# Reading an antibody interface with KhpA

The binder covers a mixed surface of helix, strand and loop on KhpA, an RNA-binding protein from Bacillaceae.

Target sequence: MLKELVVTIARSLVDHPDDVDVQEEEVDGMTVFTLSVHEEDIGKVIGKSGRVANAIRNVLTAANRNQGKVRLNIAD

Starting antibody Fv: VH: EVQLVESGGGLVQPGGSLRLSCAASGFDLNKARINWVRQAPGKGLEWVSWIYPEVDFIYYADSVKGRFTISRDNAKNSLSLQMNSLRDEDTAVYYCARFRYIKRSGALDVWGQGTTVTVSS VL: DIQMTQSPSSVSASVGDRVTITCRASQGIIKFLAWYQQKPGKAPKFLIYAASNLGSGVPSRFSGSGSGTDFTLTISSLQPEDFATYYCLQTFDEPYTFGGGTKVEIK

Co-folded model of the target and the binder:
Amino acid sequence: MLKELVVTIARSLVDHPDDVDVQEEEVDGMTVFTLSVHEEDIGKVIGKSGRVANAIRNVLTAANRNQGKVRLNIAD
Amino acid sequence: EVQLVESGGGLVQPGGSLRLSCAASGFDLNKARINWVRQAPGKGLEWVSWIYPEVDFIYYADSVKGRFTISRDNAKNSLSLQMNSLRDEDTAVYYCARFRYIKRSGALDVWGQGTTVTVSS
Amino acid sequence: DIQMTQSPSSVSASVGDRVTITCRASQGIIKFLAWYQQKPGKAPKFLIYAASNLGSGVPSRFSGSGSGTDFTLTISSLQPEDFATYYCLQTFDEPYTFGGGTKVEIK
């Protein structure tokens, strides 16, 4: 559910949607997503001063409805 | 070949300022997360900050936040670390290092040789 | 902040010895753990990433293992050039934090 949300958001932000990959792991009750994109698209998913990355994190936190902590890593 | 070179170290009095530089060659500095790491004499390694330059995304360690400013040098493949309000505990060798995300993990894979900052009255 | 507890702080060993260094994280970091070698007056040298993968040009006598909180660096047969200080680093969460270092010295 949240994994598919990350994939959907990332694919709409990038120029190379077929290179989007999201991995999900659980660490100490926290769900960790690692987002990988084409090297030319890393800046698009981070955004100026991290604004896009932080927006994605906020959406994930809200969508998780406080059922545990969620973390987003951008593989750069 | 991939290389990082620090410069700008020197002797400065407490409360003073100093500006360090980190020059990259062999890769595009804008597409890499670049870190500053320091080592006080006889001590271990301490992470100071990183920047992803393309989008000015920056984190600082609490010990330097508000005193140190990392920025990109417009004309060159390089970064600056502006250090203000320097204290005795800022005395260290300062390294810049490239972060790489490799096999679902991160590491500092390329390091410069370091530049020495001495804060002494 | 994630604390990295490295042990031992020093070890005296002879050429040919097997040396084991451990690093423990205060919380789970998956495999966001790297190892570095540092000789006096020199920059750290990258050895291992993702807990167990050797960096380019690193001799096969070095190996790493672990996941979660407990990690190990092993030098299977110590060579003269291996006398140095070794550091672990976690890159799971900011601030990135190093272990306190392990000095490997000649017996």

H: and L: mark the binder's heavy and light chains, each numbered sequentially; target residues have no prefix. Every structure and binding verdict here comes from computation, not experiment. Each mutant is built on, and compared with, the baseline, the best design so far.

## Mutant 1

What follows from Y to A at position H:101 with I to V at position L:30?

The modelled interaction gets weaker. H:A101 touches A75 and D76 but no longer T34, and L:V30 keeps V27 but loses E25. The H:R33 salt bridge to D76 also disappears. Either shortened side chain could be responsible.

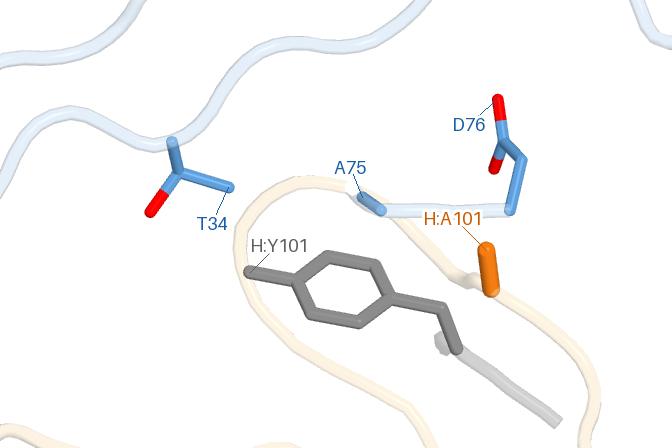
Y to A at position H:101 near T34, A75 and D76, with the old side chain gray, the new orange and target residues blue. Dashes in these pictures mark polar contacts in a single prediction; the text follows the consensus of the predictions, so the two can differ.

## Mutant 2

What does I to L at position L:30 do?

It strengthens the modelled interaction and joins the baseline. Leucine keeps E25 and V27 and adds V32, so its branching seems to suit these strands. Elsewhere, H:R104 gains a salt bridge to E25, and L:F92 meets V27 and M30.

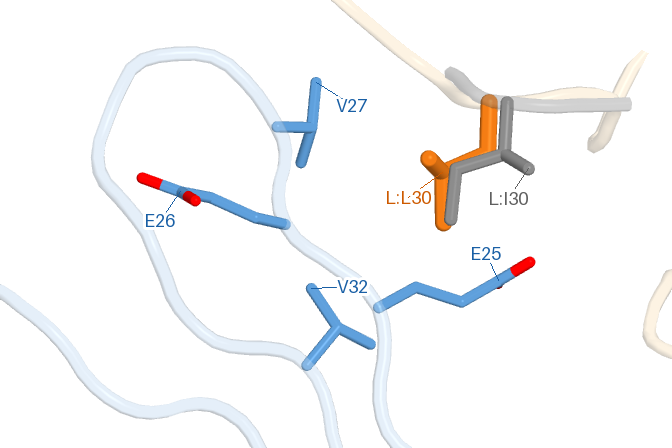
I to L at position L:30, beside E25, V27 and V32.

## Mutant 3

How does Y to R at position H:52 fare with F to Y at position H:99?

The modelled interaction weakens. Arginine keeps I46 and pairs with D76 but loses I42, perhaps a poor trade of hydrophobic contact for charge. H:99 only grazes D76 either way, and H:Y101 loses its hydrogen bond to T34.

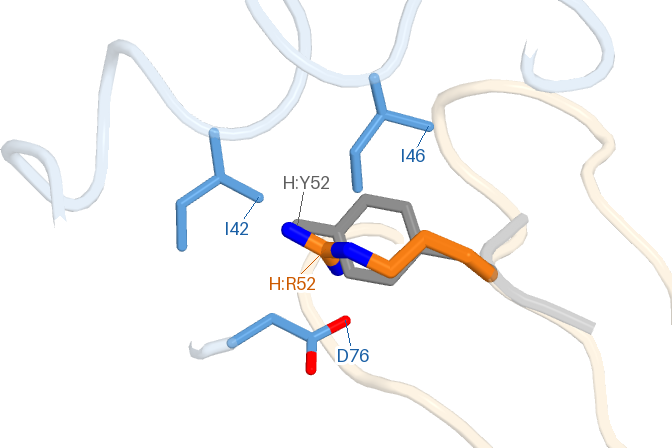
Y to R at position H:52, with I42, I46 and D76.

## Mutant 4

What if Y to R at position H:52 accompanies Y to F at position H:101?

The modelled interaction gets much weaker. H:R52 again trades I42 for a D76 salt bridge. H:F101 keeps its packing and adds N73, but lacks the hydroxyl that bonded to T34. Neither edit's effect is isolated.

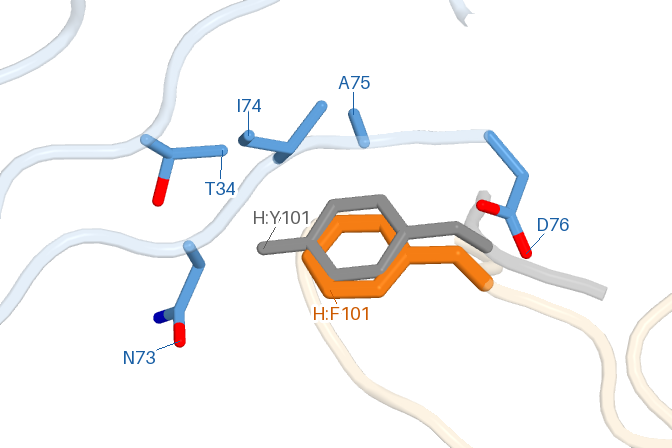
Y to F at position H:101, with T34, N73, A75 and D76.

## Mutant 5

And Y to F at position H:101 with F to W at position L:32?

This pair makes the modelled interaction stronger, and both edits carry forward. H:F101 rests against T34 and A75, giving up the hydrogen bond and D76. The larger L:W32 lies against N73, which phenylalanine hardly reached. That may explain the gain, though tryptophan is not tested alone.

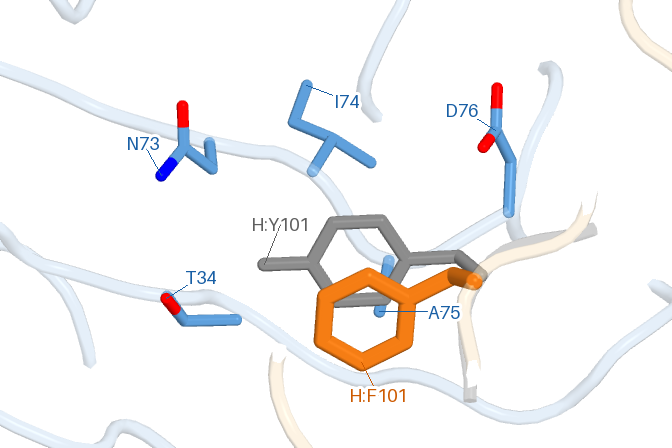
Y to F at position H:101, near T34, N73 and A75.

## Mutant 6

What comes of L to I at position H:29?

A much weaker modelled interaction results. H:L29 has no consistent target contact, and the mutant cannot be placed reliably, so contacts offer no explanation. The leucine may support its loop's shape.

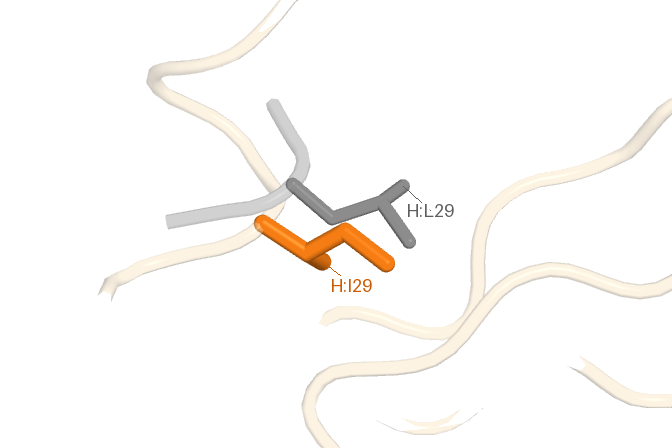
L to I at position H:29, with no target residue close enough to draw.

## Mutant 7

How do F to Y at position H:57, F to Y at position H:99 and P to T at position L:95 combine?

The modelled interaction gets stronger, and all three enter the baseline. H:Y57 keeps I46 and G50, leaves S49 and hydrogen-bonds to R57. H:Y99 still only brushes D76, and L:95 remains without steady contact.

L:E94 gains salt bridges to R57 and R71 as L:D93 releases R71, and L:F92 gains a backbone hydrogen bond to R71. This polar network plausibly helps, but no single edit can claim the credit.

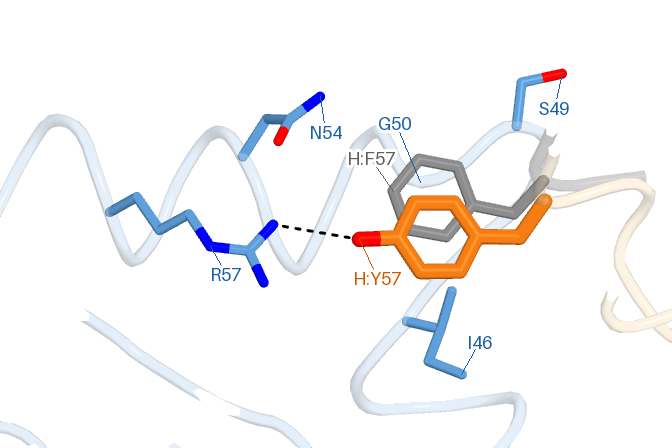
F to Y at position H:57, with I46, S49, G50 and R57.

## Mutant 8

What happens with Y to L at position H:57 and W to F at position L:32?

Together they weaken the modelled interaction. H:L57 scarcely reaches I46 and G50 and loses the R57 hydrogen bond, while L:E94 loses R57 too. L:F32 only skims N73. Both sites appear to prefer the larger residue.

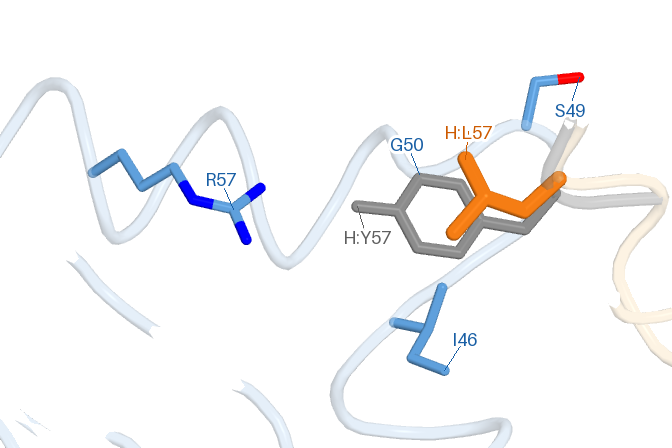
Y to L at position H:57, near I46, G50 and R57.

## Mutant 9

What about Y to F at position H:52 with E to D at position L:94?

The modelled interaction comes out weaker. H:F52 retains I42, I46 and D76. The shorter L:D94 pairs with R71, as L:D93 now does, but misses R57. Lost reach is a likely cause, although the missing hydroxyl could also matter.

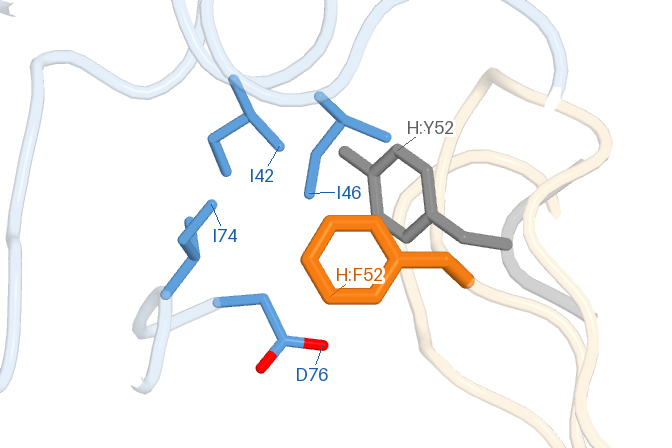
Y to F at position H:52, beside I42, I46 and D76.

## Mutant 10

Where do Y to D at position H:57 and Y to W at position H:99 lead?

They lead to a far weaker modelled interaction. H:D57 touches I46 and G50 but loses the bond to R57, perhaps being too short despite its complementary charge. Closer packing of H:W99 against D76 does not rescue the pair.

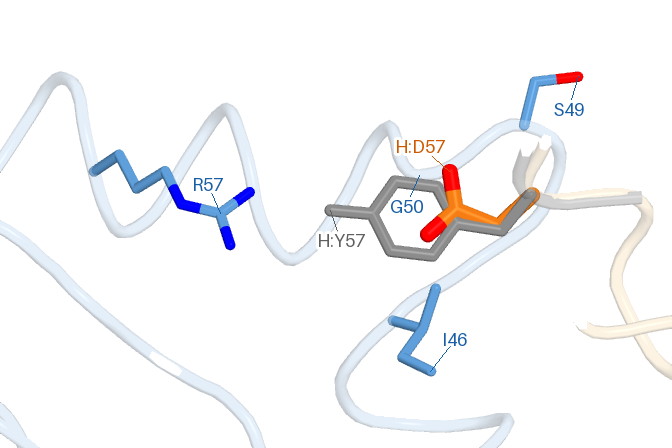
Y to D at position H:57, with I46, G50 and R57.

## Mutant 11

What is the effect of R to L at position H:33?

The modelled interaction weakens sharply. Neutral leucine cannot replace the salt bridge to D76 and makes no lasting contact. Although some new contacts form elsewhere, H:Y52 loses D76, H:Y57 its R57 bond and H:F101 T34, suggesting that the arginine helps position the heavy chain.

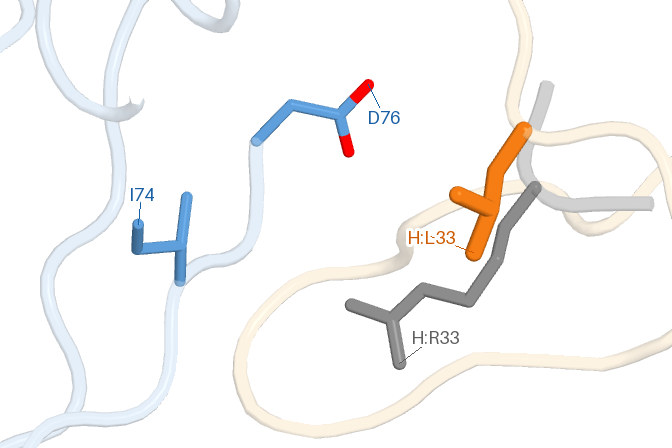
R to L at position H:33, near I74 and D76.

## Mutant 12

How do L to F at position L:30 and F to W at position L:92 fare?

They leave the modelled interaction much weaker. L:F30 keeps V27 but exchanges E25 and V32 for M30. L:W92 holds M30 and R71 yet also loses V32. The links from L:G28 to D28 and L:E94 to R57 vanish, so the added bulk may crowd this patch.

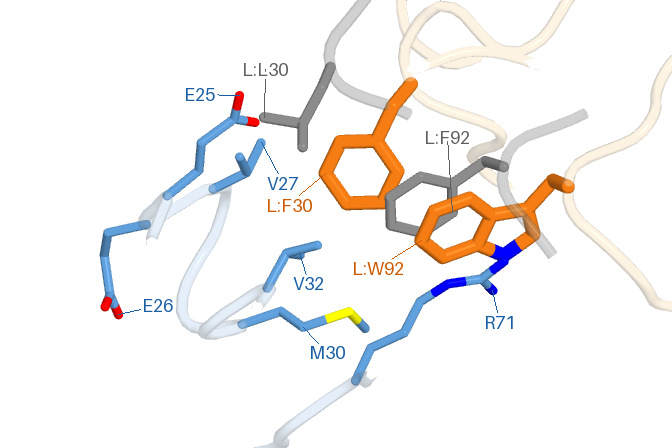
L to F at position L:30 and F to W at position L:92, with V27, M30, V32 and R71.

## Mutant 13

What does V to S at position H:55 bring?

The modelled interaction becomes far weaker. Valine sits against G43, I46 and G47 and bonds backbone to backbone with S49. Small, polar serine probably cannot replace that packing, but its complex is too uncertain to show contacts.

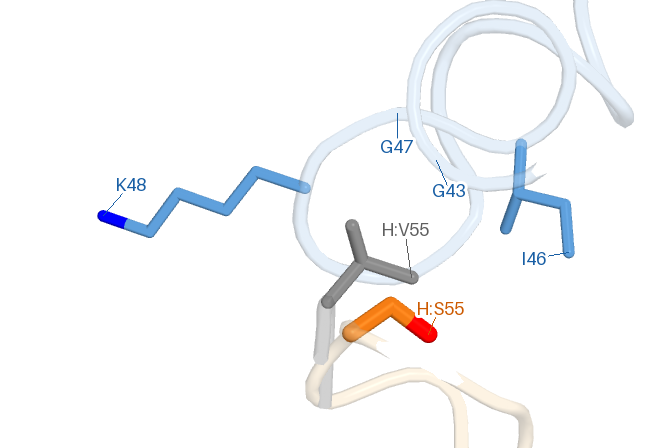
V to S at position H:55, beside G43, I46 and G47.

## Mutant 14

And F to T at position L:92?

This greatly weakens the modelled interaction. Phenylalanine spans M30, V32 and R71, with a backbone hydrogen bond to R71. Threonine merely grazes R71 and N73, apparently too small to cover the hydrophobic patch.

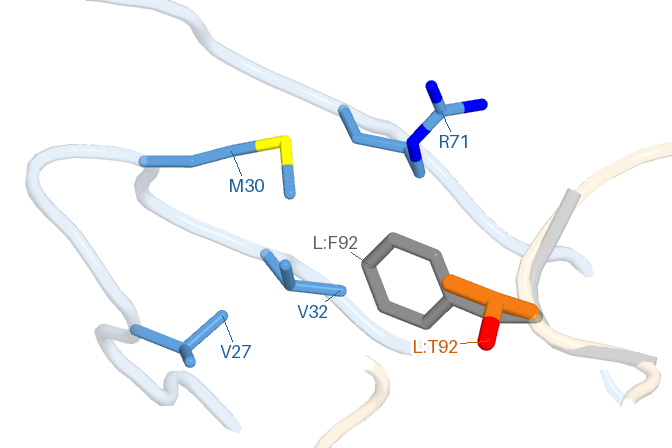
F to T at position L:92, with M30, V32 and R71.

## Mutant 15

What follows from F to R at position H:101?

The modelled interaction gets much weaker. Arginine keeps A75 and touches D76 without forming a salt bridge. It loses T34, and L:W32 loses N73. A flat ring seems to fit here better than a flexible, charged chain.

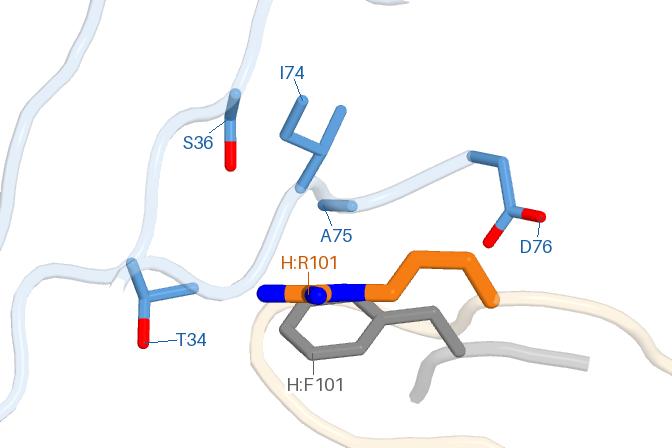
F to R at position H:101, near T34, A75 and D76.

## Mutant 16

What results from Y to L at position H:52, V to Y at position H:55 and R to Y at position H:104?

The result is a far weaker modelled interaction. H:L52 loses I42 and hardly meets I46 or D76. H:Y55 keeps S49 and bonds to the G43 backbone but leaves I46 and G47. H:Y104 gives up Q23. Uncovering hydrophobic I46 may be costly, though the three effects cannot be separated.

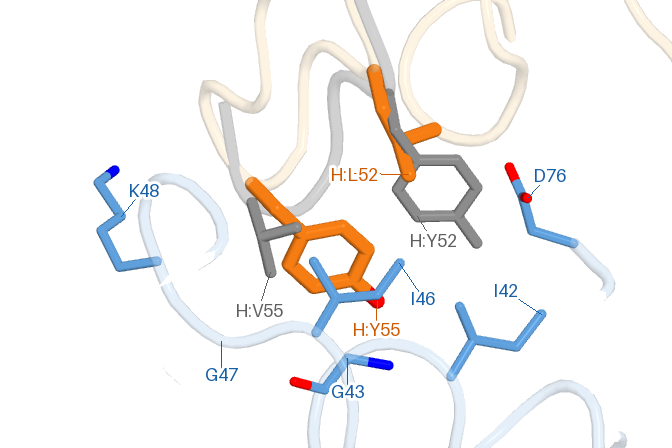
Y to L at position H:52 and V to Y at position H:55, with I42, G43, I46 and G47.

## Mutant 17

How do Y to P at position H:52, G to I at position L:28 and F to P at position L:92 turn out?

The modelled interaction is much weaker, and no dependable structure emerges. The edits remove rings covering I42, I46, M30 and V32, and replace the glycine whose backbone bonds to D28. Lost packing or distorted loops could be responsible.

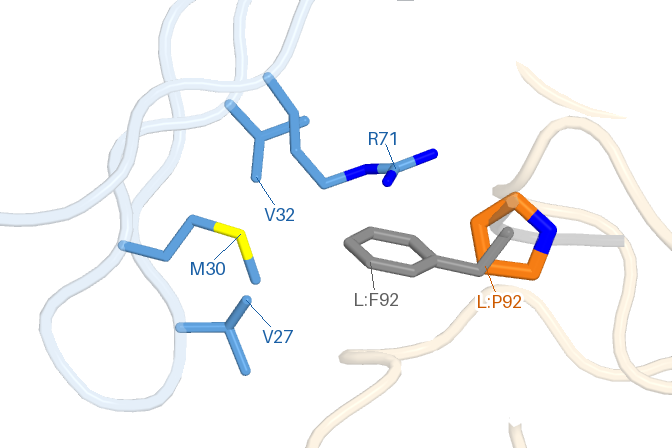
F to P at position L:92, laid onto the earlier design's pose, with M30, V32 and R71.

## What the predictions favor

Mutant 7, which includes the edits of mutants 2 and 5, is the overall best. Its interface is confidently predicted, and its modelled interaction is much stronger than the starting design's.

Final sequence: VH: EVQLVESGGGLVQPGGSLRLSCAASGFDLNKARINWVRQAPGKGLEWVSWIYPEVDYIYYADSVKGRFTISRDNAKNSLSLQMNSLRDEDTAVYYCARYRFIKRSGALDVWGQGTTVTVSS VL: DIQMTQSPSSVSASVGDRVTITCRASQGILKWLAWYQQKPGKAPKFLIYAASNLGSGVPSRFSGSGSGTDFTLTISSLQPEDFATYYCLQTFDETYTFGGGTKVEIK

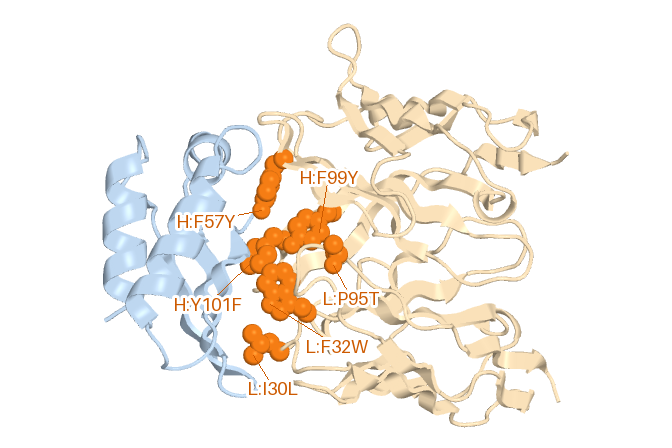
The final complex, with the target pale blue, the binder pale orange and side chains that differ from the start as orange spheres.

Around I46, the predictions favor tyrosines at H:52 and H:57 and a compact, nonpolar H:V55. Across the strands, they favor leucine at L:30 and the rings of L:W32, L:F92 and H:F101. They also favor charged partners with enough reach: H:R33 for D76, and L:E94 for R57 and R71. Several of these preferences rest on combined edits.

The predictions argue against shrinking the contact rings or exchanging them for charges, enlarging L:30 and L:92 together, and replacing H:R33 with leucine or H:V55 with serine. They also favor keeping H:L29, even though it has no steady contact with KhpA.